Q: The target is ferrous iron transport protein A from Oscillospiraceae, possibly just one domain of it: MWAEQSVTGRANPAPIGGVIPLAMADAGVEMQVMSVKGKEDTKRFLETLGFTKGSEVSVVNRMGGNVIVRVKESRVAISQSMAAKILCCGKE

The starting binder is a nanobody, numbered sequentially along its chain: QVQLVESGGGLVQAGGSLRLSCAASGLTSSILLAGWFRQAPGKEREFVAAINRSGITEYADSVKGRFTISRDNSKNTQYLQMNSLKPEDTAVYYCAAVLLRRGGGSSTETYWGQGTQVTVSS

Folding the sequences together gives this model.
Amino acid sequence: MWAEQSVTGRANPAPIGGVIPLAMADAGVEMQVMSVKGKEDTKRFLETLGFTKGSEVSVVNRMGGNVIVRVKESRVAISQSMAAKILCCGKE
Amino acid sequence: QVQLVESGGGLVQAGGSLRLSCAASGLTSSILLAGWFRQAPGKEREFVAAINRSGITEYADSVKGRFTISRDNSKNTQYLQMNSLKPEDTAVYYCAAVLLRRGGGSSTETYWGQGTQVTVSS
């Protein structure tokens, strides 16, 4: 899941840029969107909510099966499965 | 220097169990996300399981109910308990860790272990 942006099978200690699913991010960690996975209608739906490459995101809270996410200046609630399709890296 | 070292792989009969360990050393920050991937011959590396600092877990559909990821923060070690093993679980298993870069950036970095072989015979 998160490794789709990684190059094939590295065991070398030299690090590469890390990408994590938004569903797995700790609350309060500021990140930015790198890509959105899934079928085209899923990608389009998430993009309409503001999840586009470079968008600032952070997890605000989790409630049951939902992740409350701040994207840009808005808050949205999305399922954990939808949040897992949003791949993020650390914000510069 | 950050290093991840897997152990616990081996040969086991179908239906058996193995427990993999991944010890991390040289950490410059806390591990944001820890996980396991596997690669069978001729296939792409695939996700198996992950756990974040808060204990939130995710599993591949093919292993749900059979595998359990856990961690021991006092030892900087994560574990993958593999039960009810099947021949299709045969692969090299890699641990991975995502760390937050310290200093000037807020970027993340992914580190990989060298892998441990798991072979499940029928």

A: All structures and outcomes here are computed predictions rather than measurements.

Q: If p.Leu33Asn + p.Tyr111Pro were the only difference from the starting nanobody, would predicted binding remain the same?

A: No, it would decrease sharply. The binder's Leu33, in CDR1, rests against target Trp2, Ile20 and Met24, while its CDR3 residue Tyr111 lies on target Pro15. The variant has no reliable pose. Asparagine brings a polar amide to a greasy patch and proline constrains the backbone, so either could be responsible. The starting design remains the parent sequence.

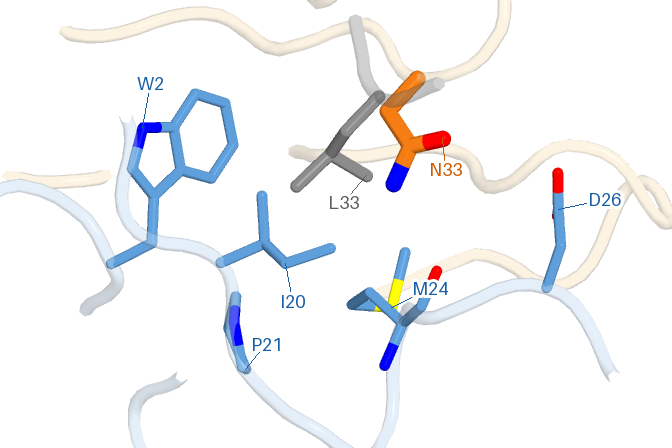
Here p.Leu33Asn is laid onto the parent's pose near target Trp2, Ile20 and Met24, with the old side chain gray, the new one orange and target residues blue. Only one of the repeated predictions is pictured each time, with dashes for its possible hydrogen bonds; the text follows the consensus of the predictions, so the two can differ.

Q: Sort p.Leu33Asn alone into one of three bins: predicted stronger binder, weaker binder, or no change.

A: A much weaker binder, by prediction. Again the complex cannot be placed with confidence, so this mutation is enough without the proline. Asparagine is close to leucine in size, which suggests that polarity is the problem: target Trp2, Ile20 and Met24 offer an amide little compensation for leaving water.

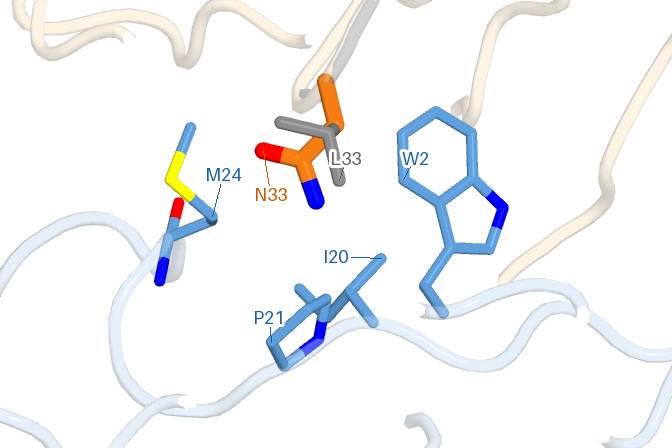
The p.Leu33Asn side chain is overlaid on the parent's pose beside target Trp2, Ile20, Pro21 and Met24.

Q: What's the modelled binding outcome of p.Ala96Asn?

A: A reduction. Ala96, at the base of CDR3, sits against target Trp2, and asparagine makes no lasting contact in its place. The binder's Val98 also loses Trp2, and its Trp112 loses target Ala3. A larger, polar group probably disturbs the fit around the tryptophan ring.

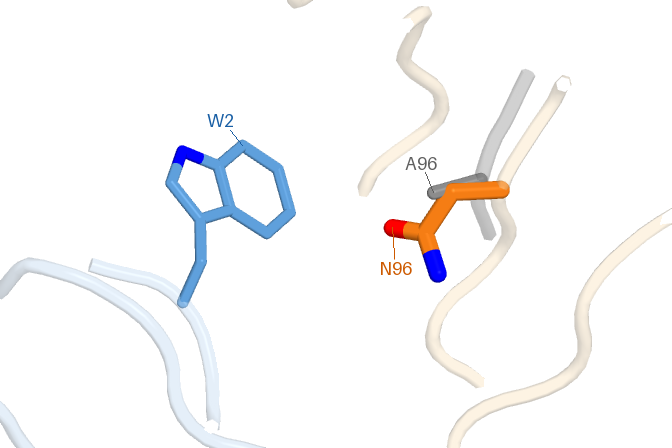
The p.Ala96Asn site is shown with target Trp2.

Q: What is the expected affinity change for the p.Glu58Arg + p.Thr108His variant?

A: None to speak of. In CDR2, arginine lies against target Met24 as glutamate does, despite the opposite charge. In CDR3, histidine keeps a hydrogen bond to the backbone of target Gly18 and reaches Ile20, Met31, Cys89 and Gly90, but gives up threonine's backbone-to-backbone bond with Gly18. The pose shifts, and the binder's Thr110 and Tyr111 let go of target Ile16 and Pro15. Gains and losses appear to cancel, and the parent sequence stays.

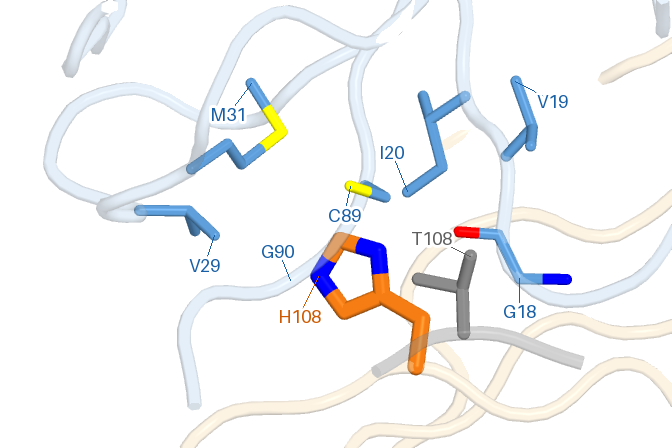
A close-up shows p.Thr108His among target Gly18, Ile20, Met31, Cys89 and Gly90.

Q: Would predicted binding hold steady with p.Asn52Asp + p.Tyr111Arg?

A: No, it would fall steeply. Asn52 in CDR2 touches target Met24 and hydrogen-bonds to its backbone, and the binder's Tyr111 covers target Pro15. No dependable pose emerges for the variant. Aspartate lacks the amide's hydrogen-bond donor and puts a negative charge near target Asp26, while arginine removes an aromatic ring. Their effects cannot be separated.

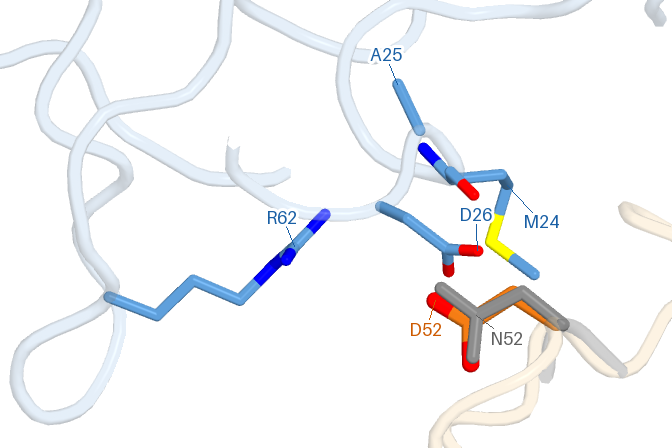
The p.Asn52Asp mutation is laid onto the parent's pose near target Met24, Ala25 and Asp26.

Q: Where does p.Glu58Asp + p.Ser106Tyr belong: predicted stronger, weaker or unchanged?

A: Stronger in the model, so it becomes the parent sequence. The shorter Asp58 still meets target Met24. In CDR3, Ser106's hydrogen bond to the backbone of target Lys91 gives way to tyrosine packing against that residue, plausibly because a broad ring suits lysine's long hydrocarbon stem. The binder's Arg45 and Tyr94 pick up target Pro13, although its contacts with Ile16 through Thr110 and Pro15 through Tyr111 go. The gain belongs to the pair.

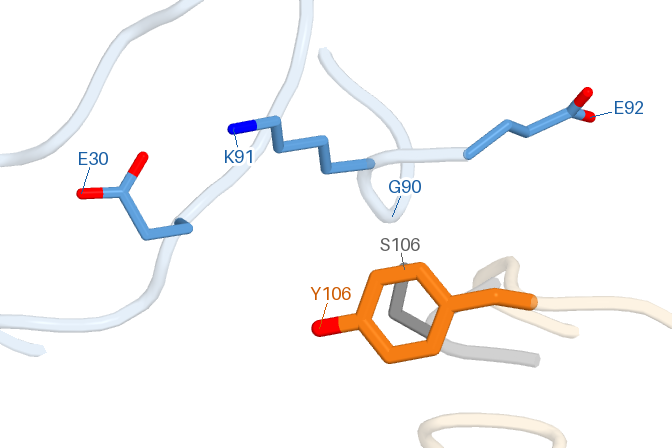
The p.Ser106Tyr site appears beside target Gly90, Lys91 and Glu92.

Q: What binding outcome is predicted for p.Ile56Gln + p.Thr57Gln?

A: A reduction. The binder's Ile56, in CDR2, leans on target Arg62. Glutamine keeps that contact, adds Met24, and hydrogen-bonds to Arg62 and the backbone of target Ala23. Binder position 57 only grazes Met24 either way. Elsewhere, contacts with target Pro13 and Ile16 disappear. The new hydrogen bonds may do little more than replace those made with water.

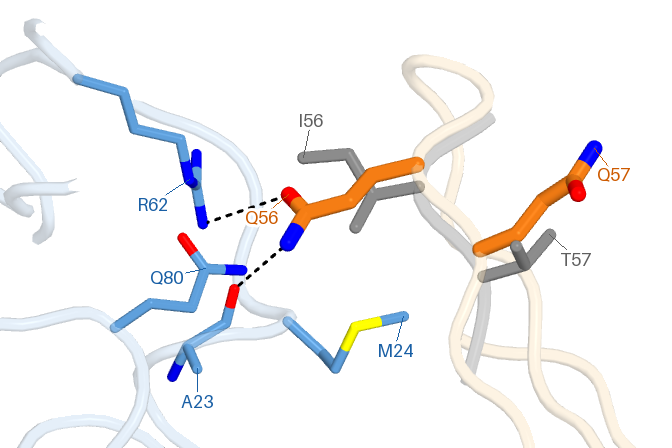
Both p.Ile56Gln and p.Thr57Gln are drawn with target Ala23, Met24 and Arg62.

Q: How is affinity expected to change with p.Tyr106Asp + p.Ser107Tyr?

A: It decreases. Aspartate at binder position 106 merely brushes the target's Gly90 to Glu92, where tyrosine packs against Lys91. The new ring at 107 hardly engages the target, much like the serine it replaces, and contacts with target Pro13 and Ile16 also go. An aromatic residue one step along CDR3 seems to be no substitute.

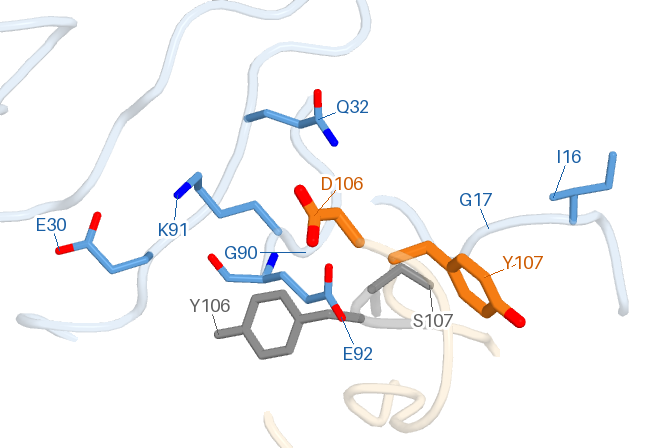
The p.Tyr106Asp and p.Ser107Tyr sites are shown near target Gly90, Lys91 and Glu92.

Q: If p.Leu32Asp were the only difference from the parent sequence, would modelled binding remain the same?

A: No, it would decrease greatly. Leu32 in CDR1 contacts target Ile20, and with aspartate there the binder finds no convincing placement. A carboxylate beside that hydrophobic side chain, with acidic target Asp26 nearby, is probably costly.

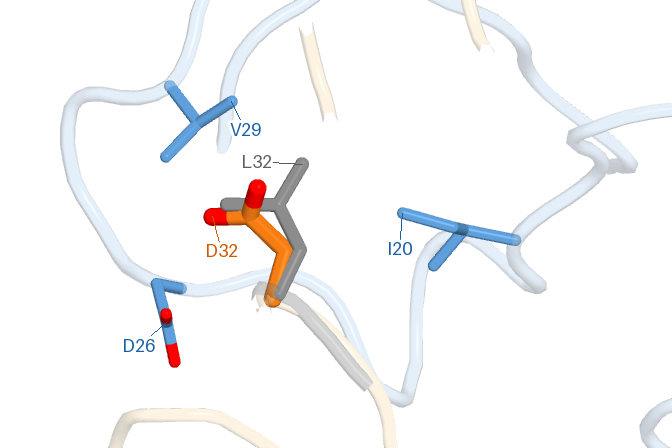
The p.Leu32Asp mutation is superimposed on the parent's pose with target Ile20, Asp26 and Val29.

Q: Is p.Leu33Ile predicted to give a stronger binder, a weaker one, or no change?

A: A weaker binder, in the prediction. Isoleucine keeps leucine's current contacts with target Trp2 and Met24 and adds Ile20. However, the binder's Leu32 loses Ile20, its Asp58 loses Met24, and its Tyr94 loses target Pro13. Branching closer to the backbone may unsettle the surrounding fit, so shape seems to matter here as well as hydrophobicity.

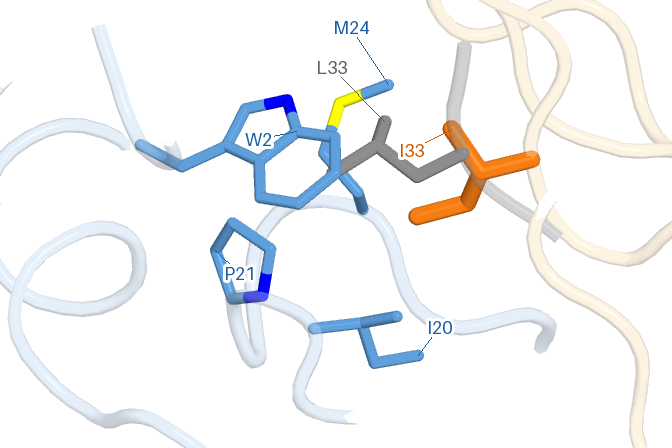
A close-up shows p.Leu33Ile against target Trp2, Ile20 and Met24.

Q: What's the computed binding outcome of p.Arg53Thr + p.Asp58Ser?

A: A large reduction, with no trustworthy pose. In the parent's CDR2, Arg53 holds target Asp26 through packing, a salt bridge and a backbone hydrogen bond, while Asp58 touches target Met24. Threonine is too short and uncharged to replace that ion pair. This is a likely cause, though the serine may contribute.

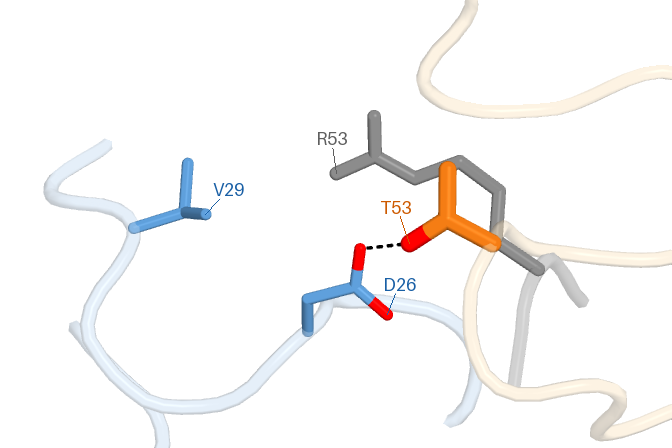
The p.Arg53Thr site is shown with target Asp26 and Val29.

Q: What is the expected affinity change for p.Leu33Ile + p.Tyr106Gly?

A: A large decrease, and the binding position becomes uncertain. The binder's Leu33 contacts with target Trp2 and Met24 are altered just as its Tyr106 ring is taken from target Lys91. Isoleucine alone costs less, so glycine probably adds to the damage by removing packing and loosening CDR3.

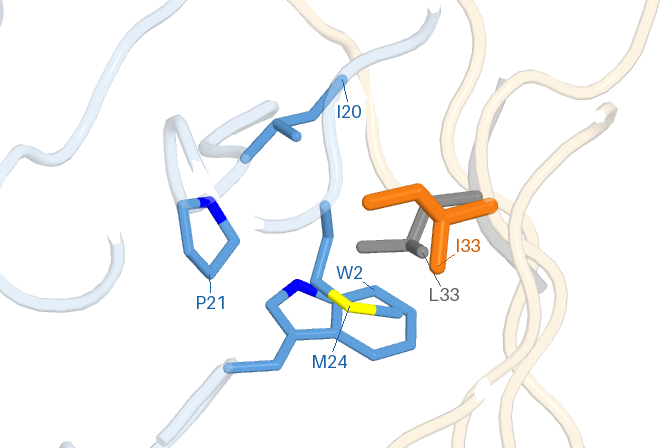
The p.Leu33Ile mutation is laid onto the parent's pose beside target Trp2, Ile20 and Met24.

Q: With p.Ile56Leu + p.Val98Asn as the only difference, would predicted binding stay the same?

A: No, it would increase, and both mutations enter the parent sequence. The binder's Leu56 keeps target Arg62 and also reaches Met24. In CDR3, Asn98 retains valine's contacts with target Trp2 and Ile20 but drops Gly18. The binder's Asn52 shifts its packing from Met24 to target Asp26, and its Ser54 gains a hydrogen bond to Asp26, while Leu32 leaves Ile20. A better-seated CDR2 could explain the gain, but neither mutation is tested alone.

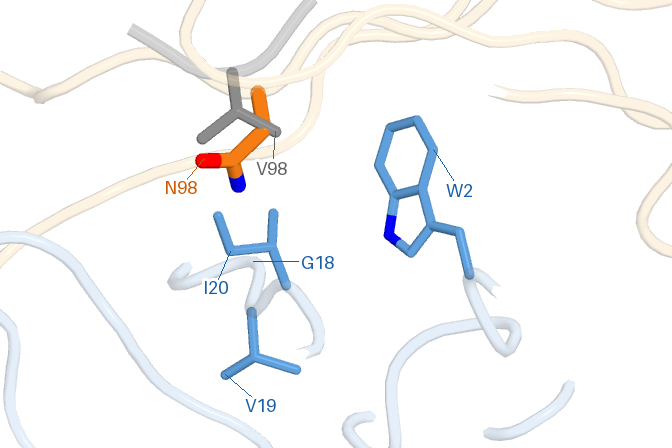
The p.Val98Asn site is drawn with target Trp2, Gly18 and Ile20.

Q: Which bin does the model give p.Gly105Gln + p.Thr110His: stronger, weaker or no change?

A: Predicted weaker. Both sites are in CDR3. Gly105 makes a backbone-to-backbone hydrogen bond with target Glu92, whereas glutamine only skims target Val29 and Glu30. His110 touches target Trp2 as threonine does. The binder's Ser54 side-chain bond to Asp26 and its Leu100 contact with Gly90 also vanish. Glycine may allow a turn that glutamine resists, although the bulkier histidine could share the blame.

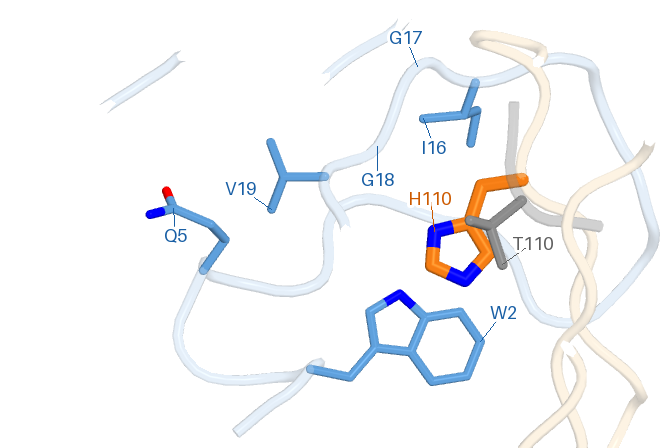
A close-up shows p.Thr110His near target Trp2, Ile16 and Gly18.

Q: What's the predicted binding outcome of p.Leu99Val?

A: An improvement, which is carried into the parent sequence. Neither leucine nor valine at this CDR3 position keeps in contact with the target. The binder's Thr108 gains a hydrogen bond to the backbone of target Gly90, and its Asp58 loses target Met1. Valine may favor a useful loop shape, but direct contacts do not explain the result.

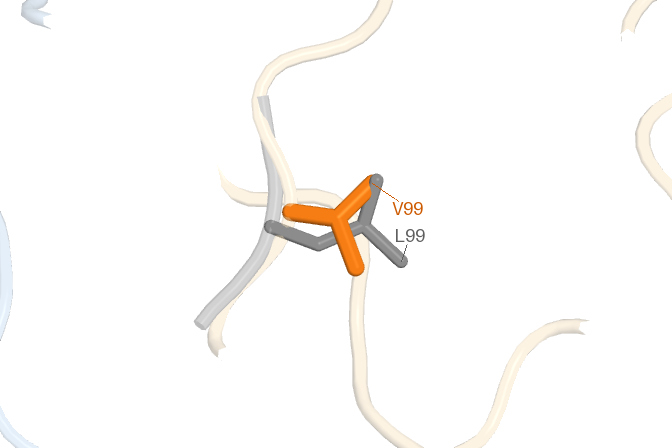
The p.Leu99Val site is shown, with no target residue close enough to draw.

Q: What affinity change is expected for p.Ile51Lys + p.Gly105Ser?

A: A large decrease. Binder position 51, in CDR2, scarcely meets target Met24 before or after, and position 105 stays only loosely near target Lys91 and Glu92. The binder's Asn52 loses its packing on Asp26, and its Gly104 loses a backbone hydrogen bond to Glu92. The cause may be internal: isoleucine here usually faces the nanobody's core, where lysine fits poorly, and serine restricts a glycine-rich turn.

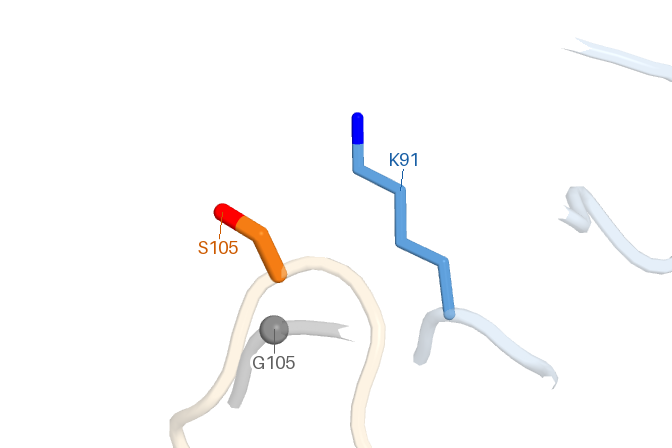
The p.Gly105Ser site appears beside target Lys91.

Q: Would modelled binding be unchanged by p.Thr57Val + p.Tyr106Phe?

A: No, it would drop substantially. The binder's Tyr106 now spreads across target Met31, Gln32, Cys89, Gly90 and Lys91, yet phenylalanine only brushes Cys89. The bond from the binder's Gly104 to target Glu92 goes too. Val57, like threonine, stays at the fringe of target Met24. The tyrosine hydroxyl may help position the ring, though an effect of valine on CDR2 cannot be excluded.

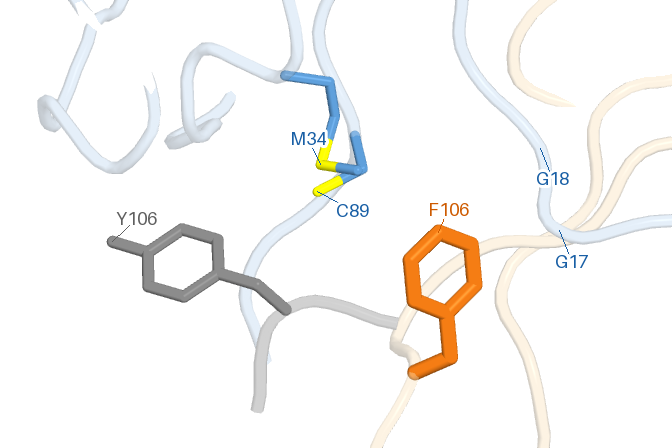
The p.Tyr106Phe site is shown near target Gly17, Gly18, Met34 and Cys89, with the old binder laid onto the new pose.

Q: Sort p.Leu100Ser as a predicted stronger binder, weaker binder, or no change.

A: A far weaker binder, as modelled. Leu100 in CDR3 rests on target Gly90, and serine keeps no stable contact. The pose shifts: the binder's Tyr106 moves to target Ile20, Ala25 and Asp26, while its Asn52, Arg53 and Ser54 each lose an interaction with Asp26. Leucine's bulk probably braces CDR3 and keeps it off the site that CDR2 uses.

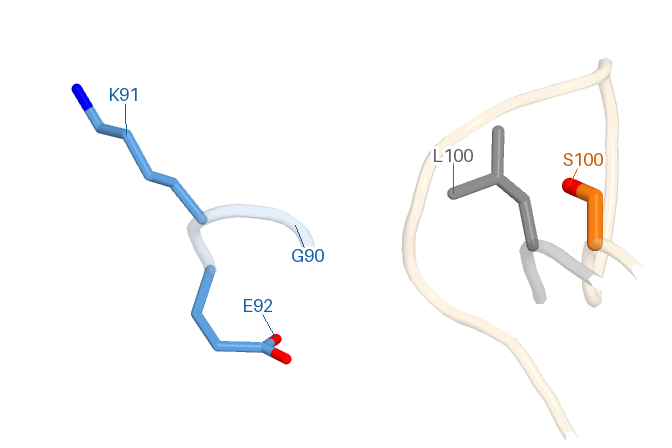
A close-up shows p.Leu100Ser with target Gly90, Lys91 and Glu92.

Q: Which design comes out best overall?

A: The one carrying p.Ile56Leu + p.Glu58Asp + p.Val98Asn + p.Leu99Val + p.Ser106Tyr. It is predicted to bind far better than the start, with a confidently modelled interface.

Its sequence is: QVQLVESGGGLVQAGGSLRLSCAASGLTSSILLAGWFRQAPGKEREFVAAINRSGLTDYADSVKGRFTISRDNSKNTQYLQMNSLKPEDTAVYYCAANVLRRGGGYSTETYWGQGTQVTVSS

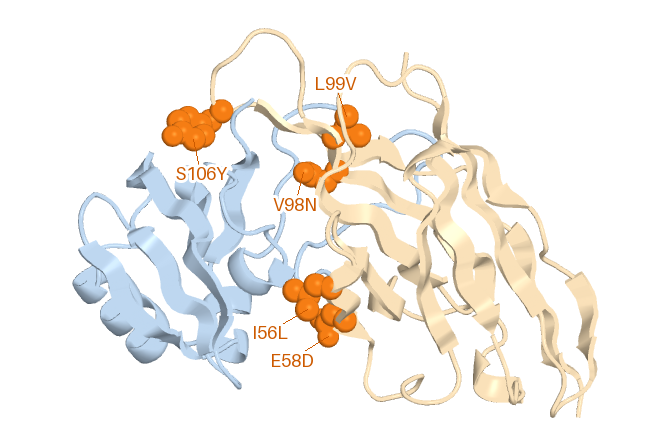
The whole final complex shows the target in pale blue, the binder in pale orange and the side chains that differ from the start as orange spheres.

Q: What does this target want from a binder?

A: The predictions favor a closely fitted, largely nonpolar surface over target Trp2, Ile20 and Met24. On the binder, that means leucine at 33, a small alanine at 96 and the framework rings of Phe37 and Phe47, with Leu56 bridging target Met24 and Arg62. Asparagine is accommodated at binder position 98, so the surface need not be wholly hydrophobic.

At target Asp26, they favor the binder's positively charged Arg53, flanked by the neutral, polar Asn52 and Ser54. At the target's C-terminal end, they favor Leu100 and Tyr106 for packing, with valine at 99 and backbone hydrogen bonds from Gly104, Ser107 and Thr108, the last also holding target Gly18.

Single mutations argue against aspartate at binder position 32, asparagine or isoleucine at 33, asparagine at 96 and serine at 100. Paired mutations suggest, less firmly, that replacing Asn52, Arg53, Gly105 or Tyr106, or putting a charge at 51, lowers predicted binding.